Mutating a minibinder against cytoplasmic tRNA 2-thiolation protein 1

The target is cytoplasmic tRNA 2-thiolation protein 1 from Sauria.

Target sequence: MPAPVLCSSCGVQRAALRRPKTGQALCRECFVAAFEAEVHNTIVAARLFQPGETVAIGASGGKDSTVLAHVLRLLNERHDYGLHLLLLSVDEGIAGYRDDSLAAVRRNRGRLDLLLHIVTYQELYGWSMDRIAHHIGPKNNCTFCGVFRRQALDRGAALLGADKIATGHNADDVAETVLMNFLRGDVGRLRRCAEILTGSEGALPRCKPLKHAYEKEIVLYAYFQGLDYFSTECVYAPNAYRGHARTLLKDLEATRSSAVADLVHSGERLAVRGDIRMPTQGTCQRCSYLSSQPLCKACVLLEGLNRGLPRLAIGKPSRLQKALLNGEKPQDNLQGEEDSRQSSRHLRTIDF

Starting binder sequence: MEYIDAIAEFMRKHMPGFDDEQERELREQYEILMEMLGDDDDDDDDDDDDDGNYNEEAYKDFLEYLKRAFGERFFRLLPRMLERVWEHYLNQ

This is the structural model for those sequences.
């Protein structure tokens, strides 16, 4: 902190910080109030919620989800949103990590007086992440974990009768994703990553109430409010590097405090314009959950695990996916062997 | 019509000193990025990955190249570049 100055908002208290988003010198109390007010404004401007809705808050035990749960409960009471809030956690079955992250979630359940539901990979898939990692080795852990975690949230929220899922994605997350999708030229992903509410075509919608909140401010908010969260990263992401884009965006923020917000805003403007074609939604032939493909990615990966051929499940369309459609479920498609060879494609390497 | 054409066009207009040699190098580095990402990261699932689940290692060398070649000016122009390239791409 620089030499003490007075809070530029109240004019009475000494400034405790310069606000990362604006550079404004604020005391603790004015910062907390501004943070909460801006989350409220995001919610109202985007009309994220309707009275009577049940909202499942994705609760990882990390800083973002912990702040999200605290702020949503507070704002729901303060402004009478009329929401029924639930905490929803995914237990991947990662020894040590799971225990510590879930312990933080359970303490927050008690502090917030919210119901907590935990879905496990073991219950949903018959596999823990520890077992998966033993079978596939370190290179592809993130592919399996990411796909299963996303579907587990959907299935858990549906089981609870939730109307929507709220996740703790912050402005830095959104800006990074906008940058990456812009660089790769993926128009569909670029539009979706900029939207504050996604997945509305028959799937449970997901929303990002912290979309305009800077990561640094989430950390400061959690500190000032004494929130308890777990900060250790997952053991299956040995390259748990936060991305070169994240580092670059933080460097830009240091020279111009609005850089992250500007990029998020640019993405929002573009999302409103598009008649971008989205995949047609259907249901997975195996599990009956929503899928744009005859077999969802989770079912293809799971079948690969169950057959002891997990690498054949990777890719789009994977060799395993084509074989399953032709050998087990397909009716008239006899190109499986040729399509499998043609679909032997580059795979993204995903590390945590 | 490609995304890289739109990026190069923007840089000619807004980046002083951007010449044919720099454009050639940019296009070469972009091709390396596309090869590392591969054509198979199109997402056919109903929920596109909006969590930032992407191949960060593939982007590493390209981002380092952009910083080395153009400094932070490229990245300070990103919001404008995103909007201009996007408008060009959509108006095809």

All structures and outcomes here are computed rather than measured, and real binding may differ.

1. Following mutation of binder Asn53 to Gly, the complex is predicted to be less stable. This loop asparagine has no lasting contact with the target, yet the mutant cannot be placed reliably. Contacts do not explain the loss, though glycine may make the loop too flexible. The starting design remains the current lead.

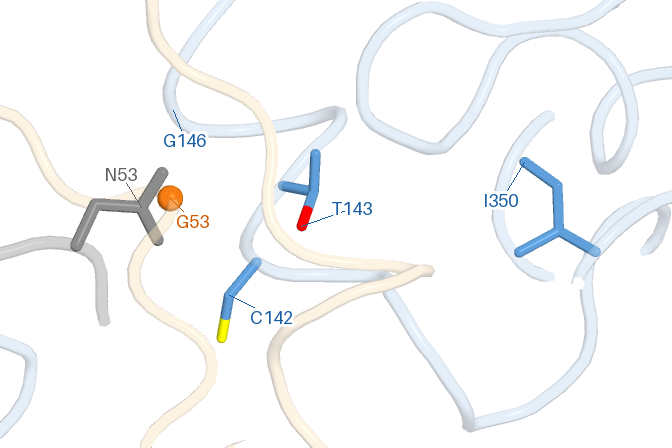
Asn53 to Gly, with the old side chain gray, the new residue orange, and target Cys142, Thr143 and Gly146 blue. Each close-up shows one of several predicted models, with close polar atoms joined by dashes; the text follows the consensus of the predictions, so the two can differ.

2. After Leu33 to Glu, Gly38 to Gln, Asp45 to Glu and Phe62 to Tyr, the binder is expected to show a large loss in affinity. Its position becomes uncertain. In the current lead, Phe62 rests on target Leu183 and binder Leu33 grazes it, so added polarity may disturb a greasy patch. None of the mutations is kept.

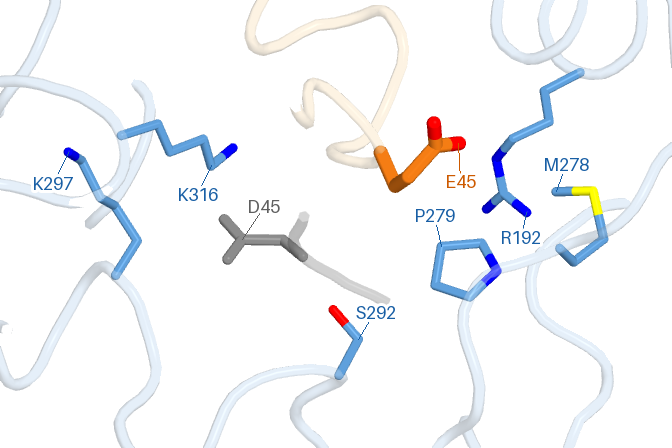
Asp45 to Glu, overlaid on the earlier pose, with target Arg192, Pro279, Lys297 and Lys316.

3. Tyr30 to Arg, Pro79 to Leu and Trp86 to Tyr give a binder predicted to be far poorer than the current lead, which stays. No dependable arrangement emerges. Binder Trp86, in helix 4, normally covers target Val187, Leu190 and Leu270, which a smaller ring may do less well, but its share of the loss is unknown.

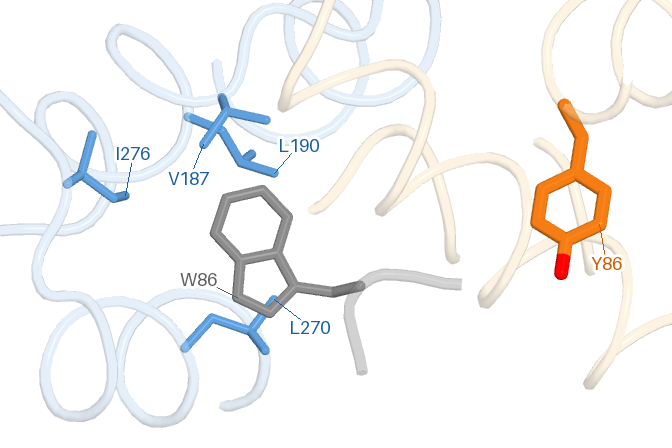
Trp86 to Tyr, overlaid on the earlier pose, with target Val187, Leu190 and Leu270.

4. Following Lys67 to Arg, Glu83 to His and Tyr89 to Pro, the modelled complex is less stable. Its geometry is unresolved. The original residues form salt bridges with target Asp251 and Arg269 and touch Val187, respectively. Histidine could weaken the second bridge, and proline could fray helix 4. The mutant is dropped.

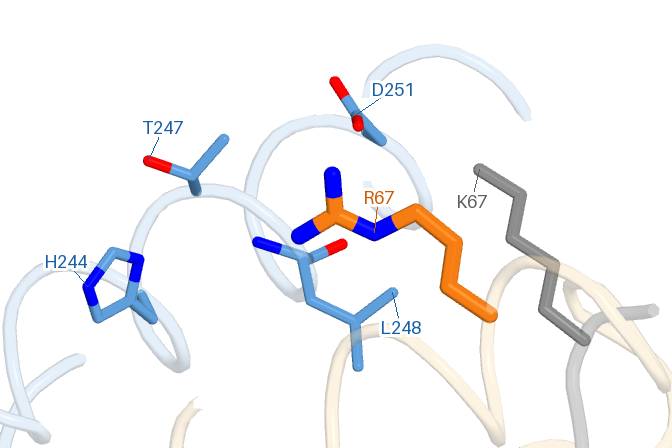
Lys67 to Arg beside target His244, Leu248 and Asp251.

5. After Asp48 to Glu, Tyr54 to Asn, Phe75 to Ile and Glu83 to Gln, predicted affinity falls sharply. The binder has no clear placement. Its Tyr54 normally lies on target Thr177 and Met180, and its Phe75 on target Leu248 and Leu252, so removing both rings plausibly costs buried surface. The current lead stands.

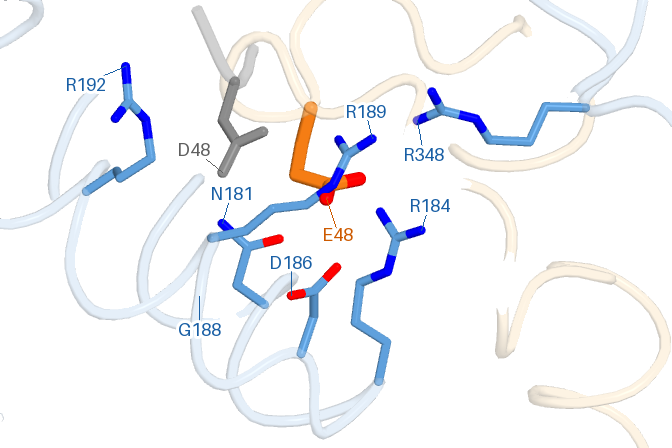
Asp48 to Glu, overlaid on the earlier pose, with target Arg184, Arg189 and Arg192.

6. Lys60 to Arg alone is predicted to make a poorer binder. The lysine, in helix 3, leans on target His244, whereas the mutant cannot be positioned with confidence. Charge is preserved, so arginine's broader tip may fit badly in this setting. The lysine stays.

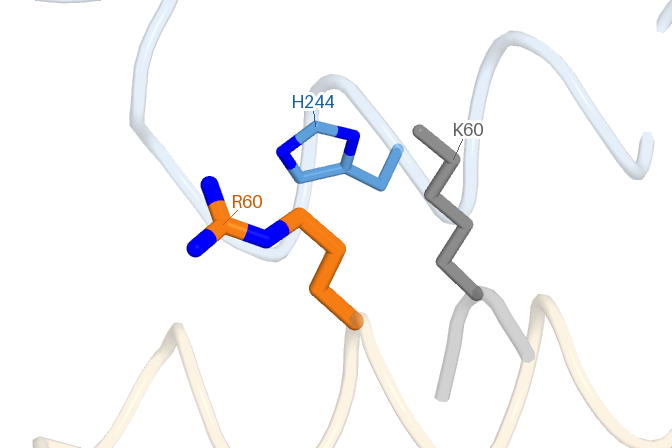
Lys60 to Arg beside target His244.

7. Following Asp50 to Leu, Asn53 to Tyr, Tyr54 to Trp and Leu90 to Phe, the computed complex is more stable. The binder shifts. Its Asp50 only skimmed the surface, but Leu50 nestles against target His169, Asp173, Val174, Thr177 and Lys208. Binder Tyr53 reaches target Cys142 and Thr143, while binder Trp54 keeps the tyrosine's partners and adds target Asn181 and Arg184. In helix 4, Phe90 newly meets target Leu270, Arg273 and Ile276. Extra burial probably helps, though no single mutation can claim it. This becomes the current lead.

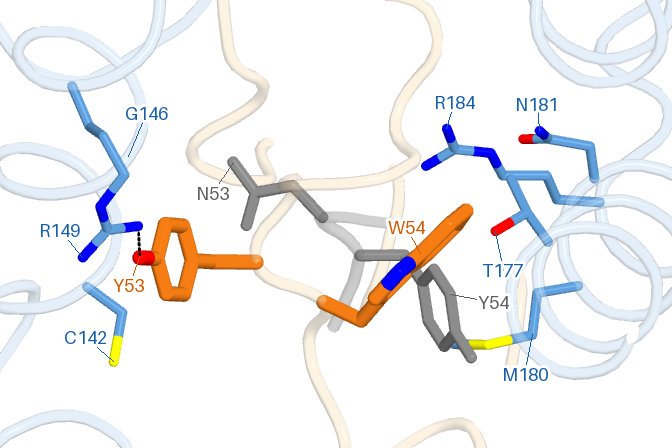
Tyr54 to Trp and Asn53 to Tyr, with target Cys142, Thr177, Met180 and Arg184.

8. After Leu82 to Ile, the binder shows a predicted gain in affinity. Both side chains sit against target Phe182, Ser266 and Leu270, so the partners offer no explanation; isoleucine's branching may simply fit better. In the binder's acidic loop, Asp46 gains contact with target Arg150 while other polar links disappear. The mutation is carried forward.

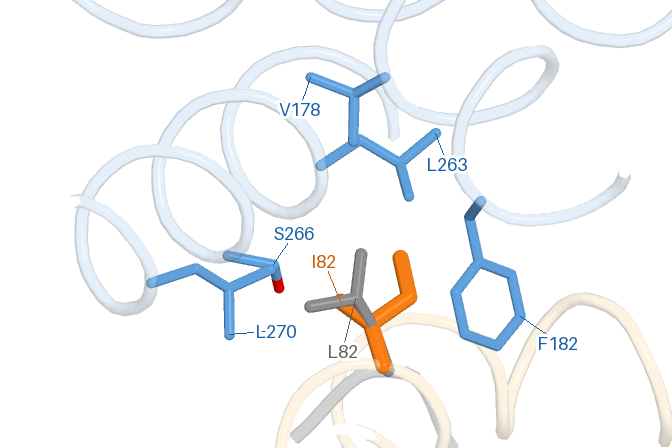
Leu82 to Ile among target Phe182, Ser266 and Leu270.

9. Asp43 to Gly, Lys67 to Arg and Arg76 to Phe are predicted to make a better binder. Gly43 replaces a glancing contact with a backbone hydrogen bond to target Lys316. Binder Arg67 keeps the salt bridge to target Asp251 and adds packing against Leu248. Binder Arg76 only brushed target Arg256, a like charge, whereas the phenylalanine lies across target Leu252, Thr255 and Arg256, plausibly extending the hydrophobic interface. All three enter the current lead.

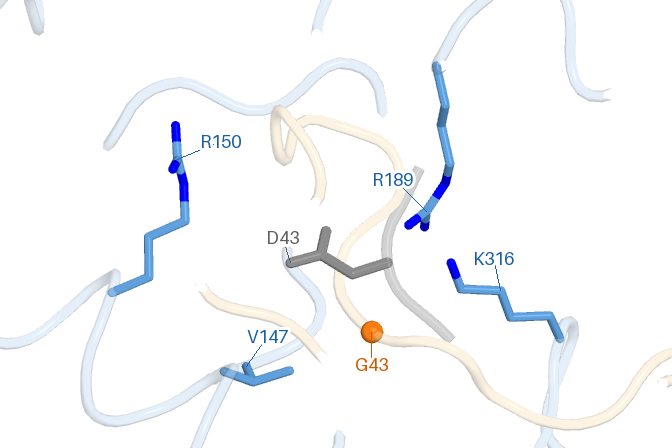
Asp43 to Gly, with target Arg150, Arg189 and Lys316.

10. Following Ile7 to Lys, Trp54 to Gln, Trp86 to Met and Phe90 to Met, the complex is expected to be far less stable. The binder moves, and Gln54 loses the tryptophan's hold around target Thr177 and Met180. Binder Lys7 brings a charge against hydrophobic target Phe182. Binder Met86 still finds nonpolar partners, but Met90 leaves target Val187 and Arg273 for Arg191. Lost aromatic bulk and an awkward charge could both contribute. The set is discarded.

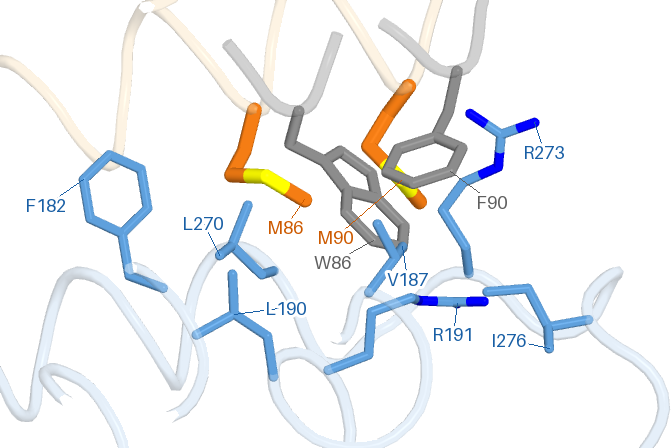
Trp86 to Met and Phe90 to Met, with target Val187, Arg191, Leu270 and Arg273.

11. After Asp48 to Arg, Gly52 to Ala, Tyr53 to Ile and Glu56 to Phe, modelled affinity drops. Asp48 formed salt bridges with target Arg150 and Lys208; the arginine instead sits near target Arg192, where repulsion is likely. The binder shifts, its residue 53 trades target Cys142 for Tyr241, and its residue 56 loses a hydrogen bond to the backbone of target Arg242. The current lead is unchanged.

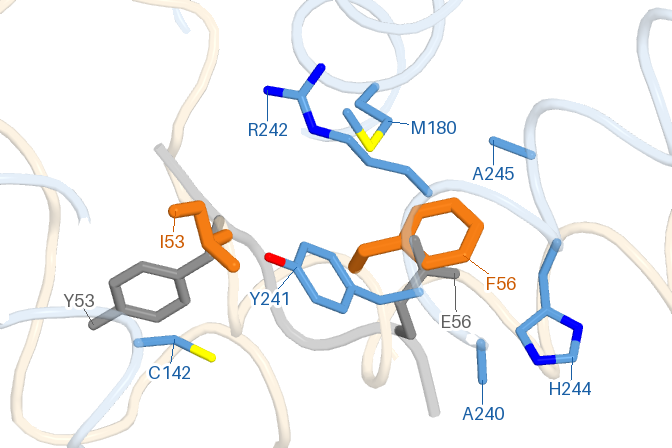
Glu56 to Phe and Tyr53 to Ile, with target Cys142, Tyr241, Arg242 and His244.

12. Asp47 to Gly alone yields a poorer binder in the prediction. The aspartate's salt bridge to target Arg150 vanishes, and the backbone hydrogen bond switches from target Arg192 to Asn181. As the binder resettles, its Asp41 also loses a bridge to target Lys297. Asp47 seems to anchor the loop on this basic surface, and it is retained.

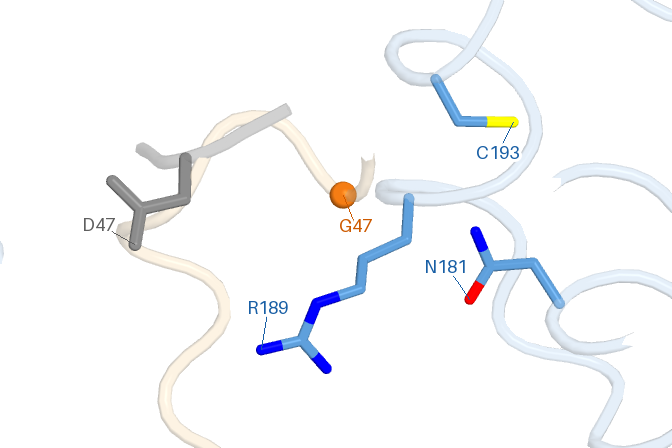
Asp47 to Gly, with the old binder overlaid on the new pose, near target Asn181, Arg189 and Cys193.

13. Following Asp45 to Glu, Asp47 to Gly, Lys60 to Gln and Arg67 to Asn, the predicted complex is much less stable. The binder is displaced, and its positions 45, 47 and 67 lose salt bridges to target Lys316, Arg150 and Asp251, respectively. The loss exceeds that from Asp47 to Gly alone, suggesting that the other mutations together add harm. None is adopted.

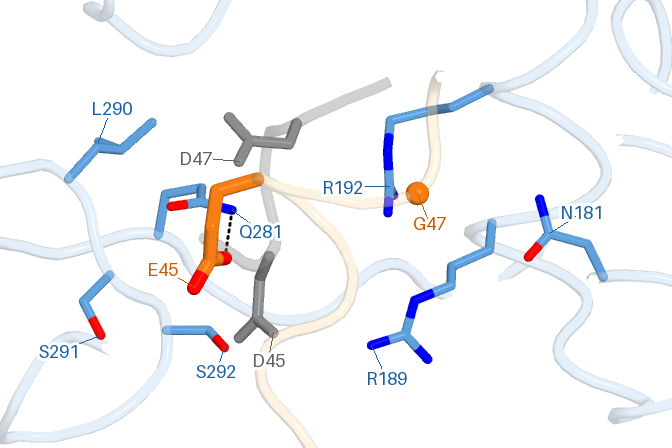
Asp45 to Glu and Asp47 to Gly, with the old binder overlaid on the new pose, near target Asn181, Arg189 and Arg192.

14. After Leu33 to Phe, Lys60 to Arg and Leu78 to Ile, the binder is expected to gain affinity. In helix 2, Phe33 presses on target Leu183 and Arg184, where leucine hardly reached. Binder Arg60 still meets target His244, and binder Ile78 still meets target Phe182 and Leu263. The larger ring is a plausible cause, but is not tested separately. Lys60 to Arg was unfavorable alone, so it may be outweighed here or tolerated in the altered setting. This is the new current lead.

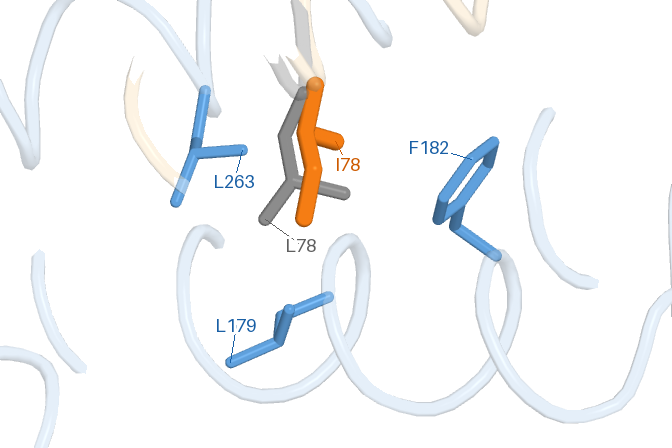
Leu78 to Ile among target Leu179, Phe182 and Leu263.

15. Asp46 to Thr, Arg60 to Gln, Arg67 to Phe and Phe76 to Trp make a binder computed to be poorer. Thr46 gives up hydrogen bonds to target Ser292. Binder Phe67 stays on target Leu248 but cannot form a salt bridge with Asp251. Binder Gln60 and Trp76 add contacts to target Tyr241 and Ala259, respectively, apparently without compensating. The current lead holds.

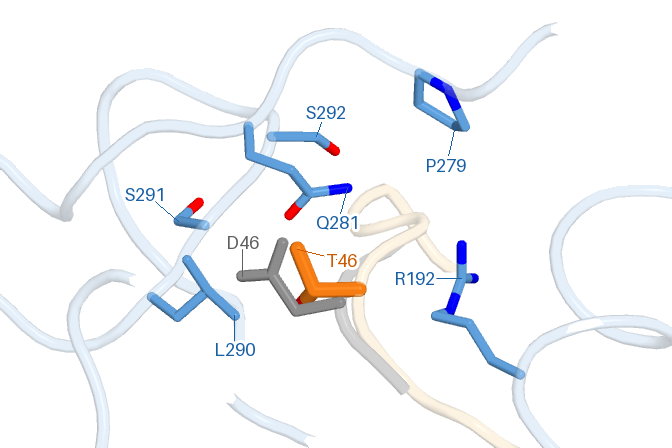
Asp46 to Thr beside target Leu290, Ser291 and Ser292.

16. Following Trp54 to Tyr, Leu63 to Tyr and Phe76 to Arg, the modelled complex is far less stable. Tyr54 falls away from target Thr177 and Met180, and binder Arg76 only grazes target Leu252. Binder Tyr63 exchanges target Leu183, His244 and Ala245 for Leu248, perhaps because it is too large for the leucine's place. Packing appears to suffer at each site, and the mutant is set aside.

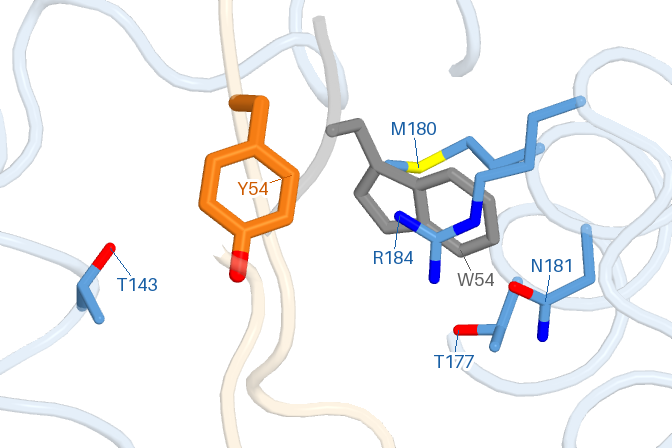
Trp54 to Tyr, with target Thr177, Met180 and Arg184.

The best design is mutant 14, which also carries the mutations of mutants 7, 8 and 9. It is predicted to bind far better than the start, with a confidently modelled interface.

Final sequence: MEYIDAIAEFMRKHMPGFDDEQERELREQYEIFMEMLGDDDDGDDDDDDLDGYWNEEAYRDFLEYLRRAFGERFFFLIPRMIERVWEHYFNQ

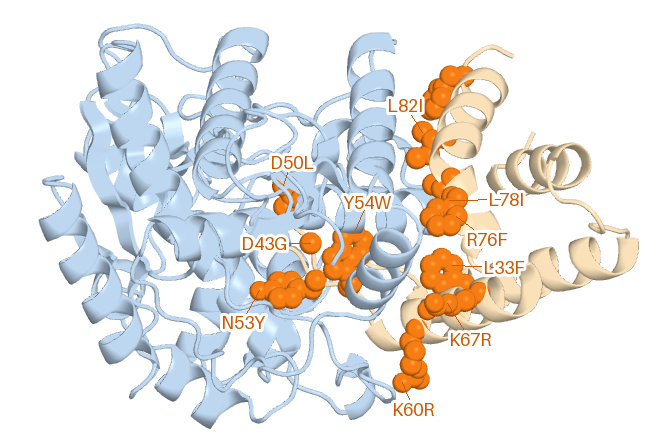
The final complex, with the target pale blue, the binder pale orange and side chains that differ from the start as orange spheres.

The predictions favor broad hydrophobic coverage of target Phe182, Leu183, Val187 and Leu270. The binder supplies it with aromatic residues at 3, 33, 62, 86 and 90 and aliphatic ones at 7, 63, 78 and 82. Binder Phe75 and Phe76 cover target Leu252, while binder Leu50 and Trp54 seat the loop around target Thr177. Only isoleucine at 82 shows a benefit in isolation; the other preferences are inferred from contacts and grouped mutations.

Around this core, the predictions favor complementary charge: aspartates at binder positions 45, 47, 48 and 49 facing the target's arginines and lysines, and a long basic side chain at 67 facing target Asp251. They also favor a hydrogen-bonding aspartate at binder position 46. They disfavor glycine at 47 or 53 and, less certainly, positive charge at 48, smaller side chains at 54, 75 or 86, proline at 89, and new charges against the hydrophobic core.